Biochemist: The target is the exodeoxyribonuclease 7 small subunit from Candidatus Uhrbacteria bacterium.

Target sequence: MTKRKTTFAEAFGELEAIARWFERDAVDIEEGLEKFERGMALAKELRQRLTDAEVRIQKIEERFAPPESPDRADCDPTTTEPPSF

Starting minibinder: SPEELARRIVRLIIKIGRKLIRAIIKKSGGNNPEADRLILNILEGIAEVARDRGFSEDEIRRIISDIIRDIEELKAAQ

Backbone model:
Amino acid sequence: MTKRKTTFAEAFGELEAIARWFERDAVDIEEGLEKFERGMALAKELRQRLTDAEVRIQKIEERFAPPESPDRADCDPTTTEPPSF
Amino acid sequence: SPEELARRIVRLIIKIGRKLIRAIIKKSGGNNPEADRLILNILEGIAEVARDRGFSEDEIRRIISDIIRDIEELKAAQ
């Protein structure tokens, strides 16, 4: 239990709750600093989880996507010879 | 999409940081070196988060310049 990580949804929701907490009229500086530091920690954790997801998506796309953007386009200059002026 | 969520996170940190900076300026009265150091640390934190998300240095500079402009306006209103 002491090592359970927050889920992505919980971490993102906590960051949003911190932003909402700052909507109050009077912000205590010590509480605000603590909340900002927590927000920074949450942002770093969420960033790592998003980076890991992006890497997985890129690897899936590389496995299943054909060679794109075709440098095979250099196979045929005649397609691009419209204006011979 | 992960890219959209990354931008949302950066916007939340900017929002949090701007509100905290405003509170610091209101308490300090606008001309306090200790408050200025704390504000600079918050700005550095914002820039670090944006840089870690792949924001360009130009984008980061624009974000920070906008916040500094708000700081100057708020200090002038004190």
């Amino acid at each position: 239990m002491t090592k359970r990580k927050t889920t992505f949804a919980e971490a993102f929701g906590e960051l949003e709750a911190i932003a909402r907490w700052f909507e109050r009229d009077a912000v205590d500086i010590e509480e605000g600093l603590e909340k900002f530091e927590r927000g920074m920690a949450l942002a770093k954790e969420l960033r790592q989880r998003l980076t890991d997801a992006e890497v997985r998506i890129q690897k899936i796309e590389e496995r299943f996507a054909p060679p794109e953007s075709p440098d095979r386009a250099d196979c045929d200059p005649t397609t691009t010879e419209p204006p011979s002026f | 999409s992960p890219e959209e969520l990354a931008r949302r996170i950066v916007r939340l940190i900017i929002k949090i940081g701007r509100k905290l900076i405003r509170a610091i300026i209101k308490k300090s009265g606008g001309n306090n070196p200790e408050a200025d150091r704390l504000i600079l640390n918050i700005l550095e934190g914002i820039a670090e988060v944006a840089r870690d998300r792949g924001f360009s240095e130009d984008e980061i500079r624009r974000i920070i310049s906008d916040i500094i402009r708000d700081i100057e306006e708020l200090k002038a209103a004190q």

The structures here are computed rather than measured, so every effect on binding is a prediction too.

Suppose someone swaps in Leu12Gln + Ala23Leu on the binder's first helix. Is that an upgrade?

Structural biologist: Leu12 lies against the target's Phe12, Leu15 and Glu16, and Ala23 against its Val27. No, the prediction is a large downgrade, with no reliable bound arrangement. Glutamine may be too polar for that greasy patch, or leucine too bulky at 23.

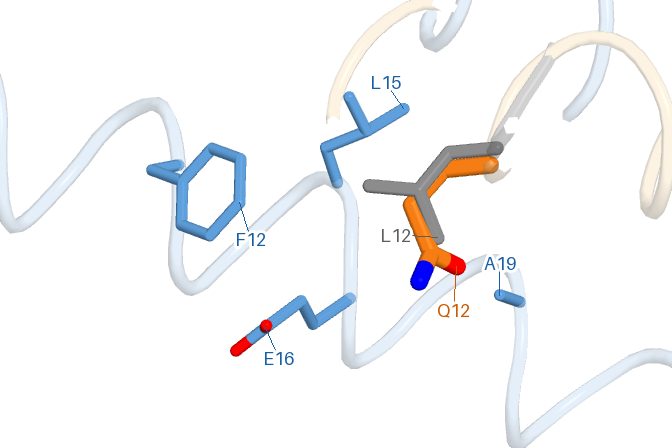
Leu12Gln near Phe12, Leu15 and Glu16, with the old side chain gray, the new one orange and target residues blue. Dashes in these pictures mark polar contacts in a single prediction; a bond that most other predictions lack is treated as absent in the text.

Biochemist: Does Ile42Phe, on the second helix, do anything to binding?

Structural biologist: Ile42 rests on the target's Phe36. Yes, it weakens predicted binding greatly, and the binder cannot be placed with confidence. The rigid ring probably needs more room than this spot offers.

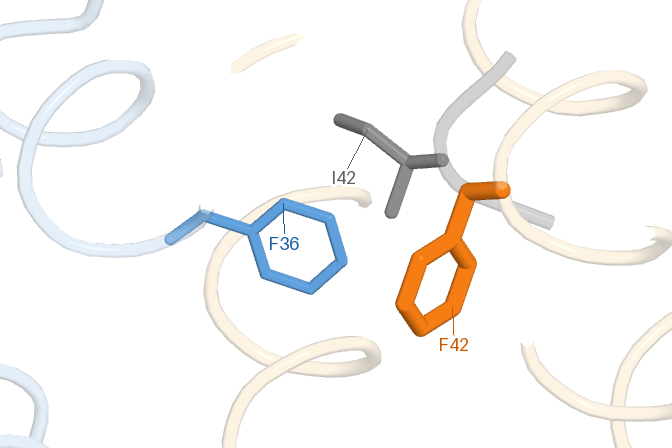
Ile42Phe beside the target's Phe36.

Biochemist: Does Lys19Arg + Gly45Asn improve complementarity?

Structural biologist: Lys19, on the first helix, leans on the target's Phe22, while Gly45, on the second, grazes its Met40. Yes, predicted binding improves, making this the best design so far. Arg19 keeps its contact and adds a hydrogen bond to the Phe22 backbone. Asn45 reaches the target's Phe36 and Met40, apparently filling space that glycine leaves empty. Either mutation could be responsible, and both carry forward.

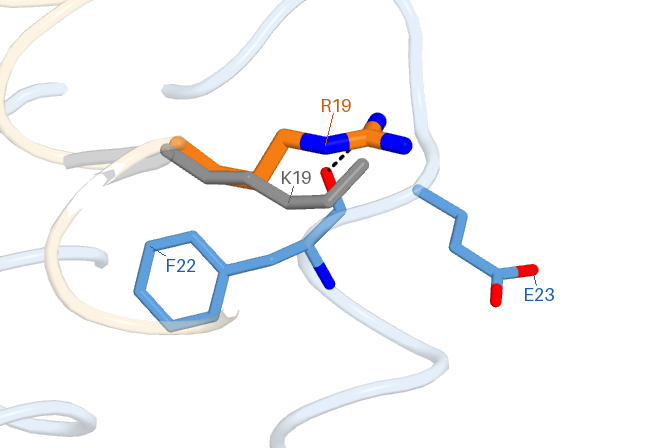
Lys19Arg beside the target's Phe22 and Glu23.

Biochemist: Would Leu20Lys be an upgrade on that design?

Structural biologist: Leu20, on the first helix, nestles among the target's Phe22, Gly32, Leu33 and Phe36. No, it is a large predicted downgrade, and no trustworthy complex emerges. Lysine likely loses leucine's snug fit and brings a charge into a hydrophobic pocket with nothing to pair with it.

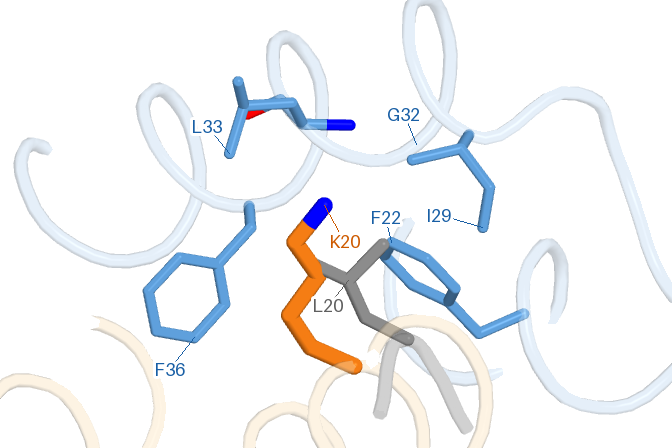
Leu20Lys among the target's Phe22, Gly32, Leu33 and Phe36.

Biochemist: Does Pro2Lys + Ile16Thr affect binding at all?

Structural biologist: Pro2, at the start of the first helix, only brushes the target's Leu50 and Glu54. Ile16 meets its Ile18, Ala19, Phe22 and Phe36. Yes, modelled binding is much weaker. Lys2 settles against Leu50, but Thr16 no longer reaches Phe36. I suspect the smaller, more polar threonine in that aromatic cluster, though the mutations aren't separated.

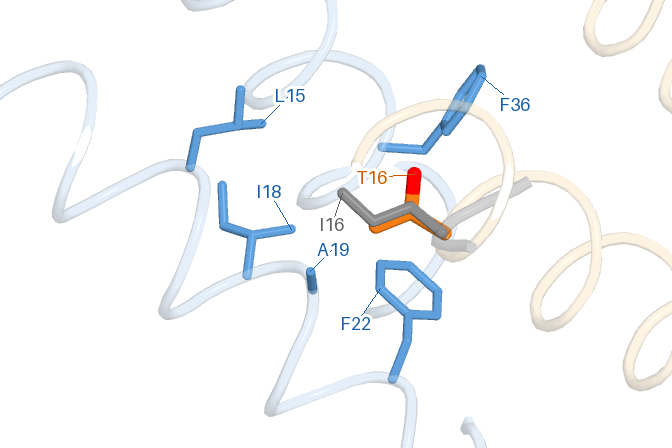
Ile16Thr near the target's Ile18, Ala19, Phe22 and Phe36.

Biochemist: Does Leu38Ile + Ile42Val improve the fit of the second helix?

Structural biologist: Leu38 touches the target's Leu33, and Ile42 its Phe36. No, predicted binding is essentially unchanged, so the pair isn't kept. Ile38 draws back from Leu33, while Val42 still meets Phe36. Position 42 seems to accept a slightly smaller side chain more readily than a larger one.

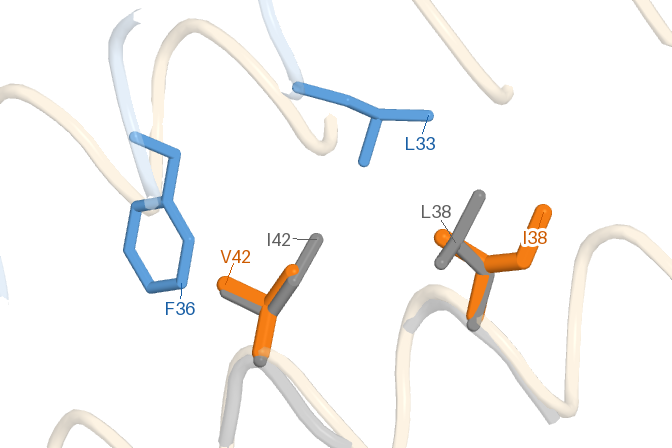
Ile42Val and Leu38Ile beside the target's Leu33 and Phe36.

Biochemist: Suppose the first helix takes Ile9Glu + Ile13Thr. An upgrade?

Structural biologist: Ile9 sits against the target's Phe12, Ala43 and Leu46, and Ile13 against its Gly39, Met40 and Ala43. No, a large predicted downgrade, without a dependable docking arrangement. Burying a carboxylate and a hydroxyl on this nonpolar surface would strip away their water with little in return.

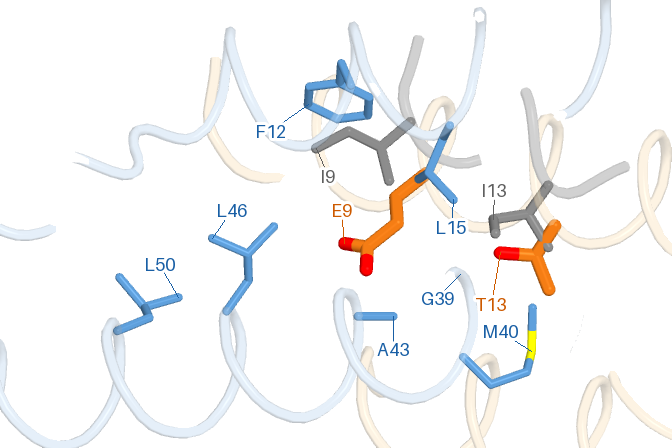
Ile9Glu and Ile13Thr near the target's Phe12, Met40, Ala43 and Leu46.

Biochemist: Does Ile13Leu + Arg53Lys do anything?

Structural biologist: Ile13 covers that same patch. Arg53, on the second helix, hydrogen-bonds to the backbone of the target's Ala43 and lies against its Arg47, a like charge. Yes, the pair weakens predicted binding. Leu13 keeps Met40 and gains the target's Phe36, but leaves Gly39 and Ala43. Lys53 loses the hydrogen bond and stays beside Arg47, still positive. Either shift could matter.

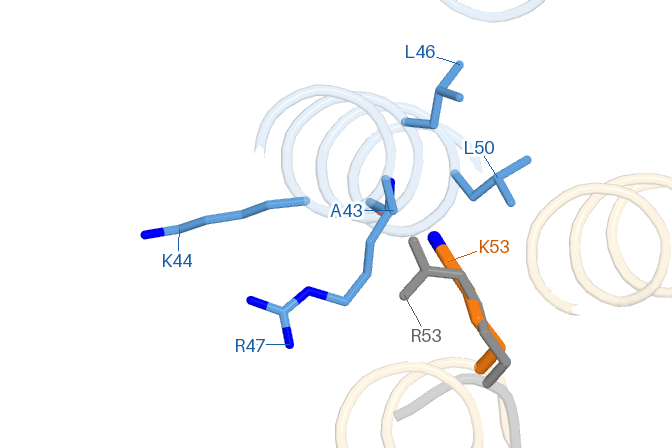
Arg53Lys near the target's Ala43 and Arg47.

Biochemist: Does Ile9Arg alone improve complementarity?

Structural biologist: It replaces the isoleucine facing the target's Phe12, Ala43 and Leu46. No, computed binding worsens. Arg9 keeps those neighbors, reaches the target's Arg47 and hydrogen-bonds to the Ala43 backbone, while the binder's Arg53 loses its own bond there. The added contacts probably don't repay placing a charge in a hydrophobic site near another arginine.

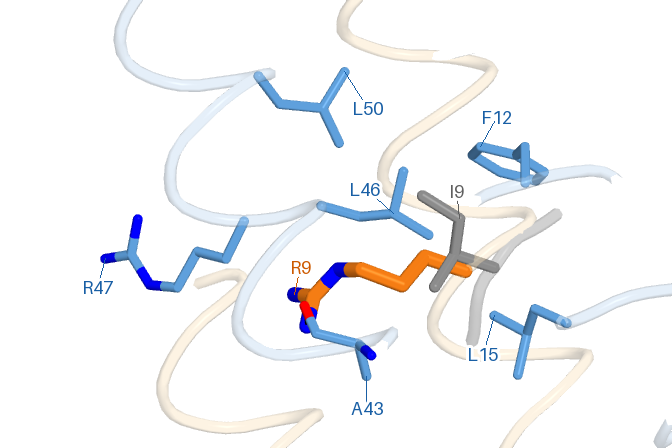
Ile9Arg near the target's Phe12, Ala43, Leu46 and Arg47.

Biochemist: What if the next candidate has Leu5Ile + Ile9Met? Is that an upgrade?

Structural biologist: Leu5, on the first helix, spans the target's Phe8 and Leu50, a turn before Ile9 and its patch. No, a predicted downgrade. Ile5 trades Leu50 for the target's Phe12, and Met9 adds its Leu15 to the existing contacts. Both remain hydrophobic, so shape may be the issue, but the contacts don't settle it.

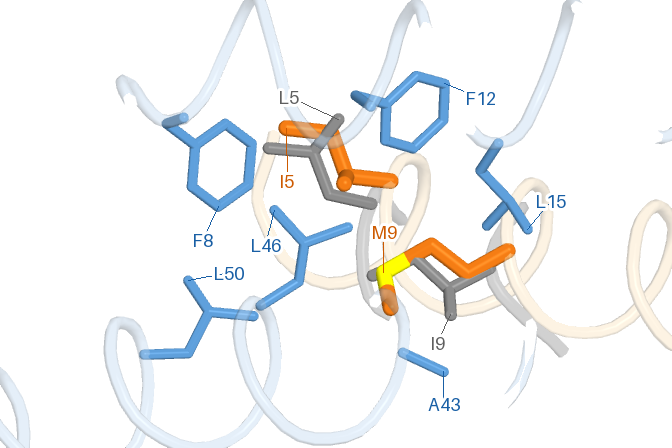
Ile9Met and Leu5Ile near the target's Phe8, Phe12, Leu15 and Leu50.

Biochemist: Does Pro2Val do anything to binding?

Structural biologist: Pro2 is only in glancing contact with the target's Leu50 and Glu54. Not really, it is neutral in the prediction and isn't kept. Val2 sits more firmly on Leu50, while the binder's Arg53 loses its backbone hydrogen bond. The extra contact may be too small to matter.

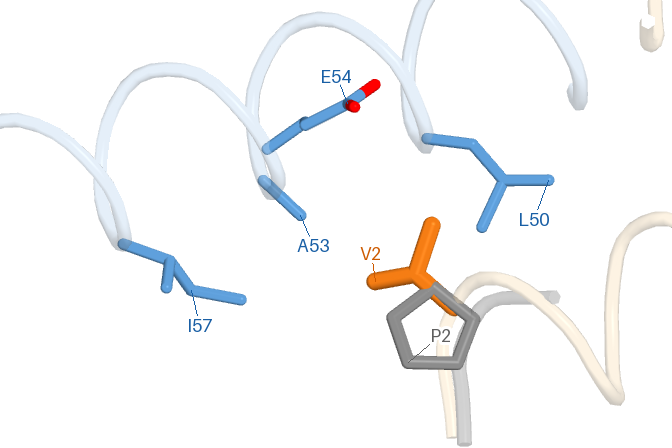
Pro2Val near the target's Leu50 and Glu54.

Biochemist: Does Pro2Ile + Ile13Met improve complementarity?

Structural biologist: That changes the same loosely touching proline, and the isoleucine over the target's Gly39, Met40 and Ala43. Yes, predicted binding improves, and this becomes the best design so far. Ile2 lies along the target's Leu50, Ala53 and Glu54. Met13 keeps the old patch and extends to its Phe36, plausibly because methionine is long and flexible. The binder's Arg53 also shifts, losing both its backbone bond and its close charge encounter with the target's Arg47. I can't divide the credit between the mutations.

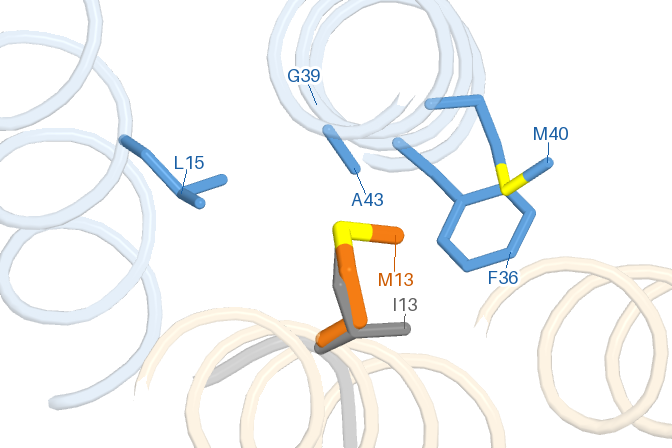
Ile13Met near the target's Phe36, Gly39, Met40 and Ala43.

Biochemist: With those carried forward, would Ile9Phe + Ala23Glu be an upgrade?

Structural biologist: Ile9 still faces the target's Phe12, Ala43 and Leu46, and Ala23 its Val27. No, the model gives a downgrade. Phe9 adds the target's Leu15 and Leu42, and Glu23 stays on Val27, but the binder's Met13 slips off Ala43. The ring may displace its neighbor, or glutamate may sit poorly against valine.

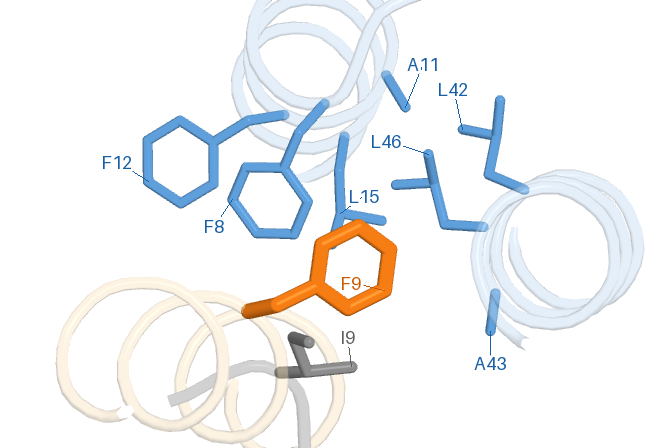
Ile9Phe near the target's Phe12, Leu15, Leu42, Ala43 and Leu46.

Biochemist: Does Leu5Trp + Leu12Val change binding?

Structural biologist: Leu5 touches the target's Phe8 and Leu50, and Leu12 its Phe12, Leu15 and Glu16. Not really, predicted binding is about the same, so we leave the pair behind. Trp5 adds Phe12 and Val12 keeps leucine's partners, but the salt bridge from the binder's Lys15 to the target's Glu23 disappears. Both sites may tolerate other hydrophobic shapes, or gains and losses may cancel.

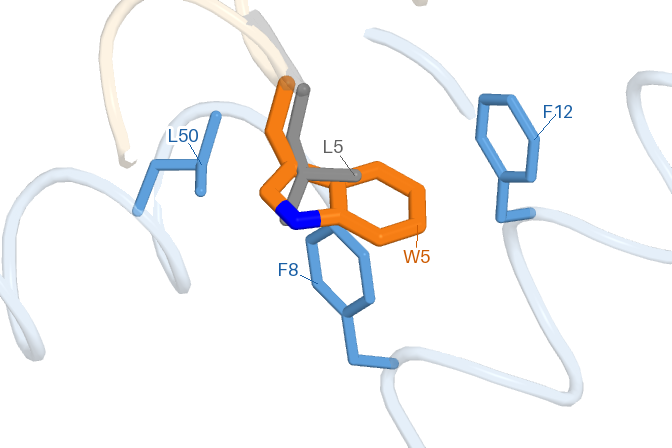
Leu5Trp beside the target's Phe8, Phe12 and Leu50.

Biochemist: Does Met13His + Gly17Met improve the fit?

Structural biologist: Met13 stretches across the target's Phe36, Gly39, Met40 and Ala43, and Gly17, a turn further on, just skims Phe36. No, predicted binding worsens sharply. Met17 meets Phe36, but His13 retains only Met40 and Ala43, and the binder's Val49 loses both of those. Histidine may be too polar, or the added bulk at 17 may wedge the helices away.

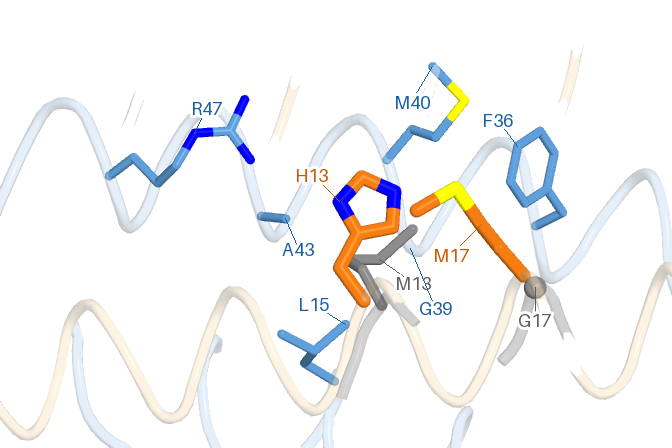
Met13His and Gly17Met near the target's Phe36, Met40 and Ala43.

Biochemist: Suppose someone swaps in Leu20Ala. An upgrade?

Structural biologist: Leu20 fills the pocket formed by the target's Phe22, Gly32, Leu33 and Phe36. No, a large predicted downgrade. Ala20 reaches only Phe22. Taken with the lysine candidate, this suggests that the pocket needs both nonpolar chemistry and enough volume to fill it.

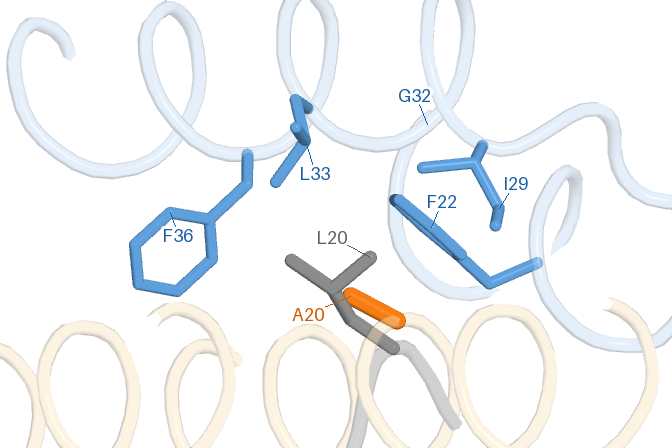
Leu20Ala among the target's Phe22, Gly32, Leu33 and Phe36.

Biochemist: Does Arg8Lys + Leu12Ala have any effect?

Structural biologist: Arg8, on the first helix, lies against the target's Phe12 and forms a salt bridge with its Glu16. Leu12 touches both of those and the target's Leu15. Yes, it weakens computed binding. Lys8 stays on Phe12 but loses the bridge despite keeping the charge, and Ala12 retains only Leu15. Shorter reach at either position could explain it.

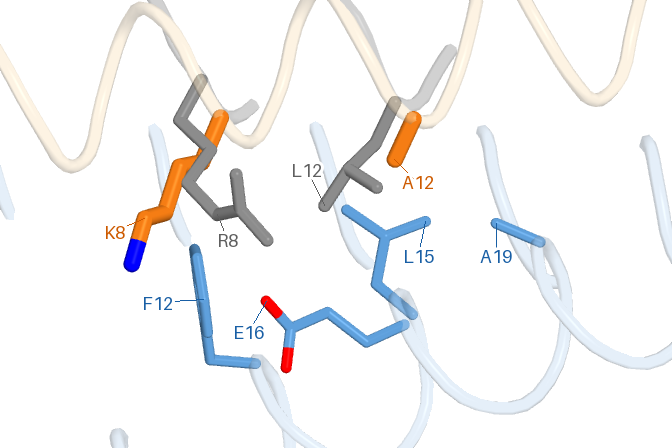
Leu12Ala and Arg8Lys near the target's Phe12, Leu15 and Glu16.

Biochemist: Does Arg8Ala + Met13Glu improve complementarity?

Structural biologist: Arg8 supplies that bridge to the target's Glu16, and Met13 covers its surface from Phe36 to Ala43. No, predicted binding is far worse. Ala8 cannot form the bridge. Glu13 makes one with the target's Arg47 but abandons Phe36 and Gly39, and the binder's Val49 and Asp52 lose contacts too. The new ion pair apparently cannot make up for all that.

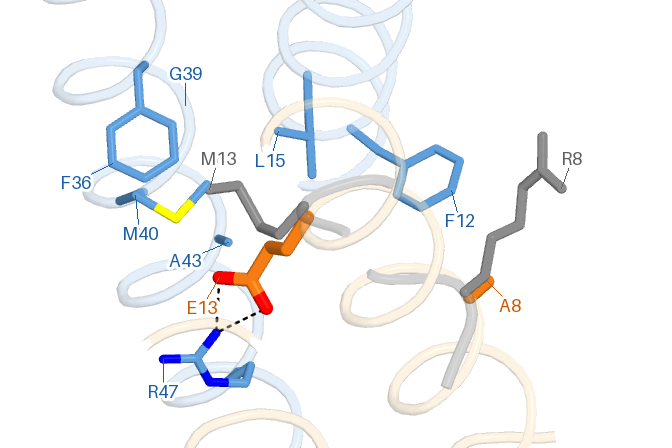
Met13Glu and Arg8Ala near the target's Phe12, Phe36, Met40 and Arg47.

Biochemist: Would Arg53Asn be an upgrade?

Structural biologist: In the best design so far, Arg53 rests against the target's Arg47. Yes, a large predicted upgrade, and it is kept. Asn53 hydrogen-bonds to Arg47, although the binder's Asp52 gives up a salt bridge to that residue. A neutral hydrogen-bond acceptor probably suits the target's arginine better than another positive side chain, which lysine also is.

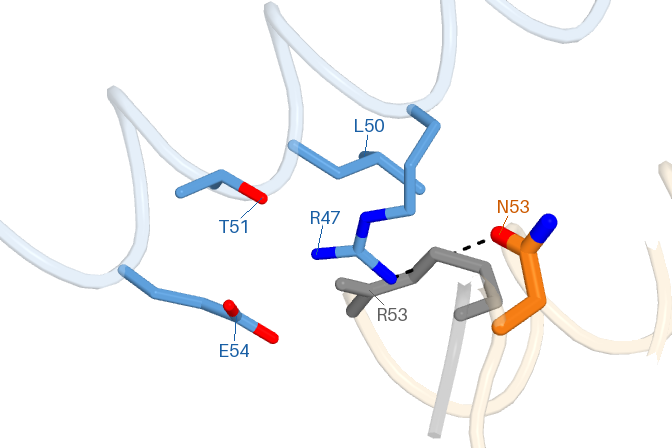
Arg53Asn beside the target's Arg47.

Biochemist: Which design is best overall?

Structural biologist: That last candidate, carrying Pro2Ile + Ile13Met + Lys19Arg + Gly45Asn + Arg53Asn. It is predicted to bind far better than the starting design, with a confidently modelled interface.

Final sequence: SIEELARRIVRLMIKIGRRLIRAIIKKSGGNNPEADRLILNILENIAEVARDNGFSEDEIRRIISDIIRDIEELKAAQ

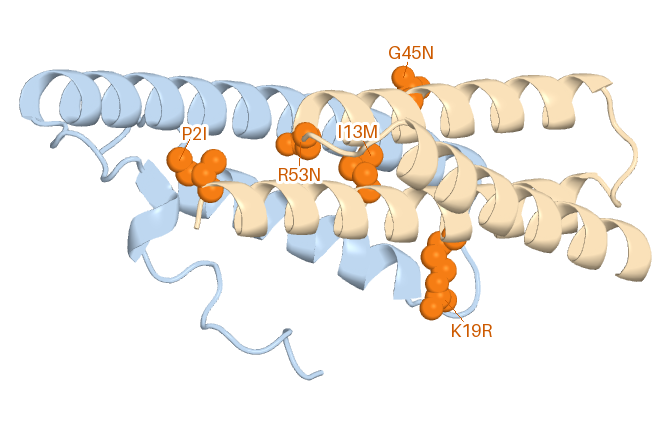
The whole final complex, with the target pale blue, the binder pale orange and the side chains that differ from the start as orange spheres.

Biochemist: So what does this target want from a binder?

Structural biologist: The predictions favor a well-fitted hydrophobic stripe along the binder's first helix: Ile2, Leu5, Ile9, Leu12, Met13, Ile16 and Leu20. It runs from the target's Leu50 and Phe8, past Phe12 and Ala43, to Phe22 and Phe36. Single mutations make the clearest case for leucine at 20 and isoleucine at 9; support for the rest comes from paired mutations and contacts. On the second helix, they favor a modest aliphatic residue at 42, with Asn45 and Val49 covering the target's Met40.

Polar groups do best around that stripe. The favored design has Arg8 and Lys15 pairing with the target's Glu16 and Glu23, Arg19 beside its Phe22, and above all a neutral Asn53 facing its Arg47.

The predictions argue against charged or polar residues within the stripe, alanine at 20, phenylalanine at 42 and a positive charge at 53. Extra contacts alone are no guide: they seem to help only when the side chain's shape and chemistry suit the surface it meets.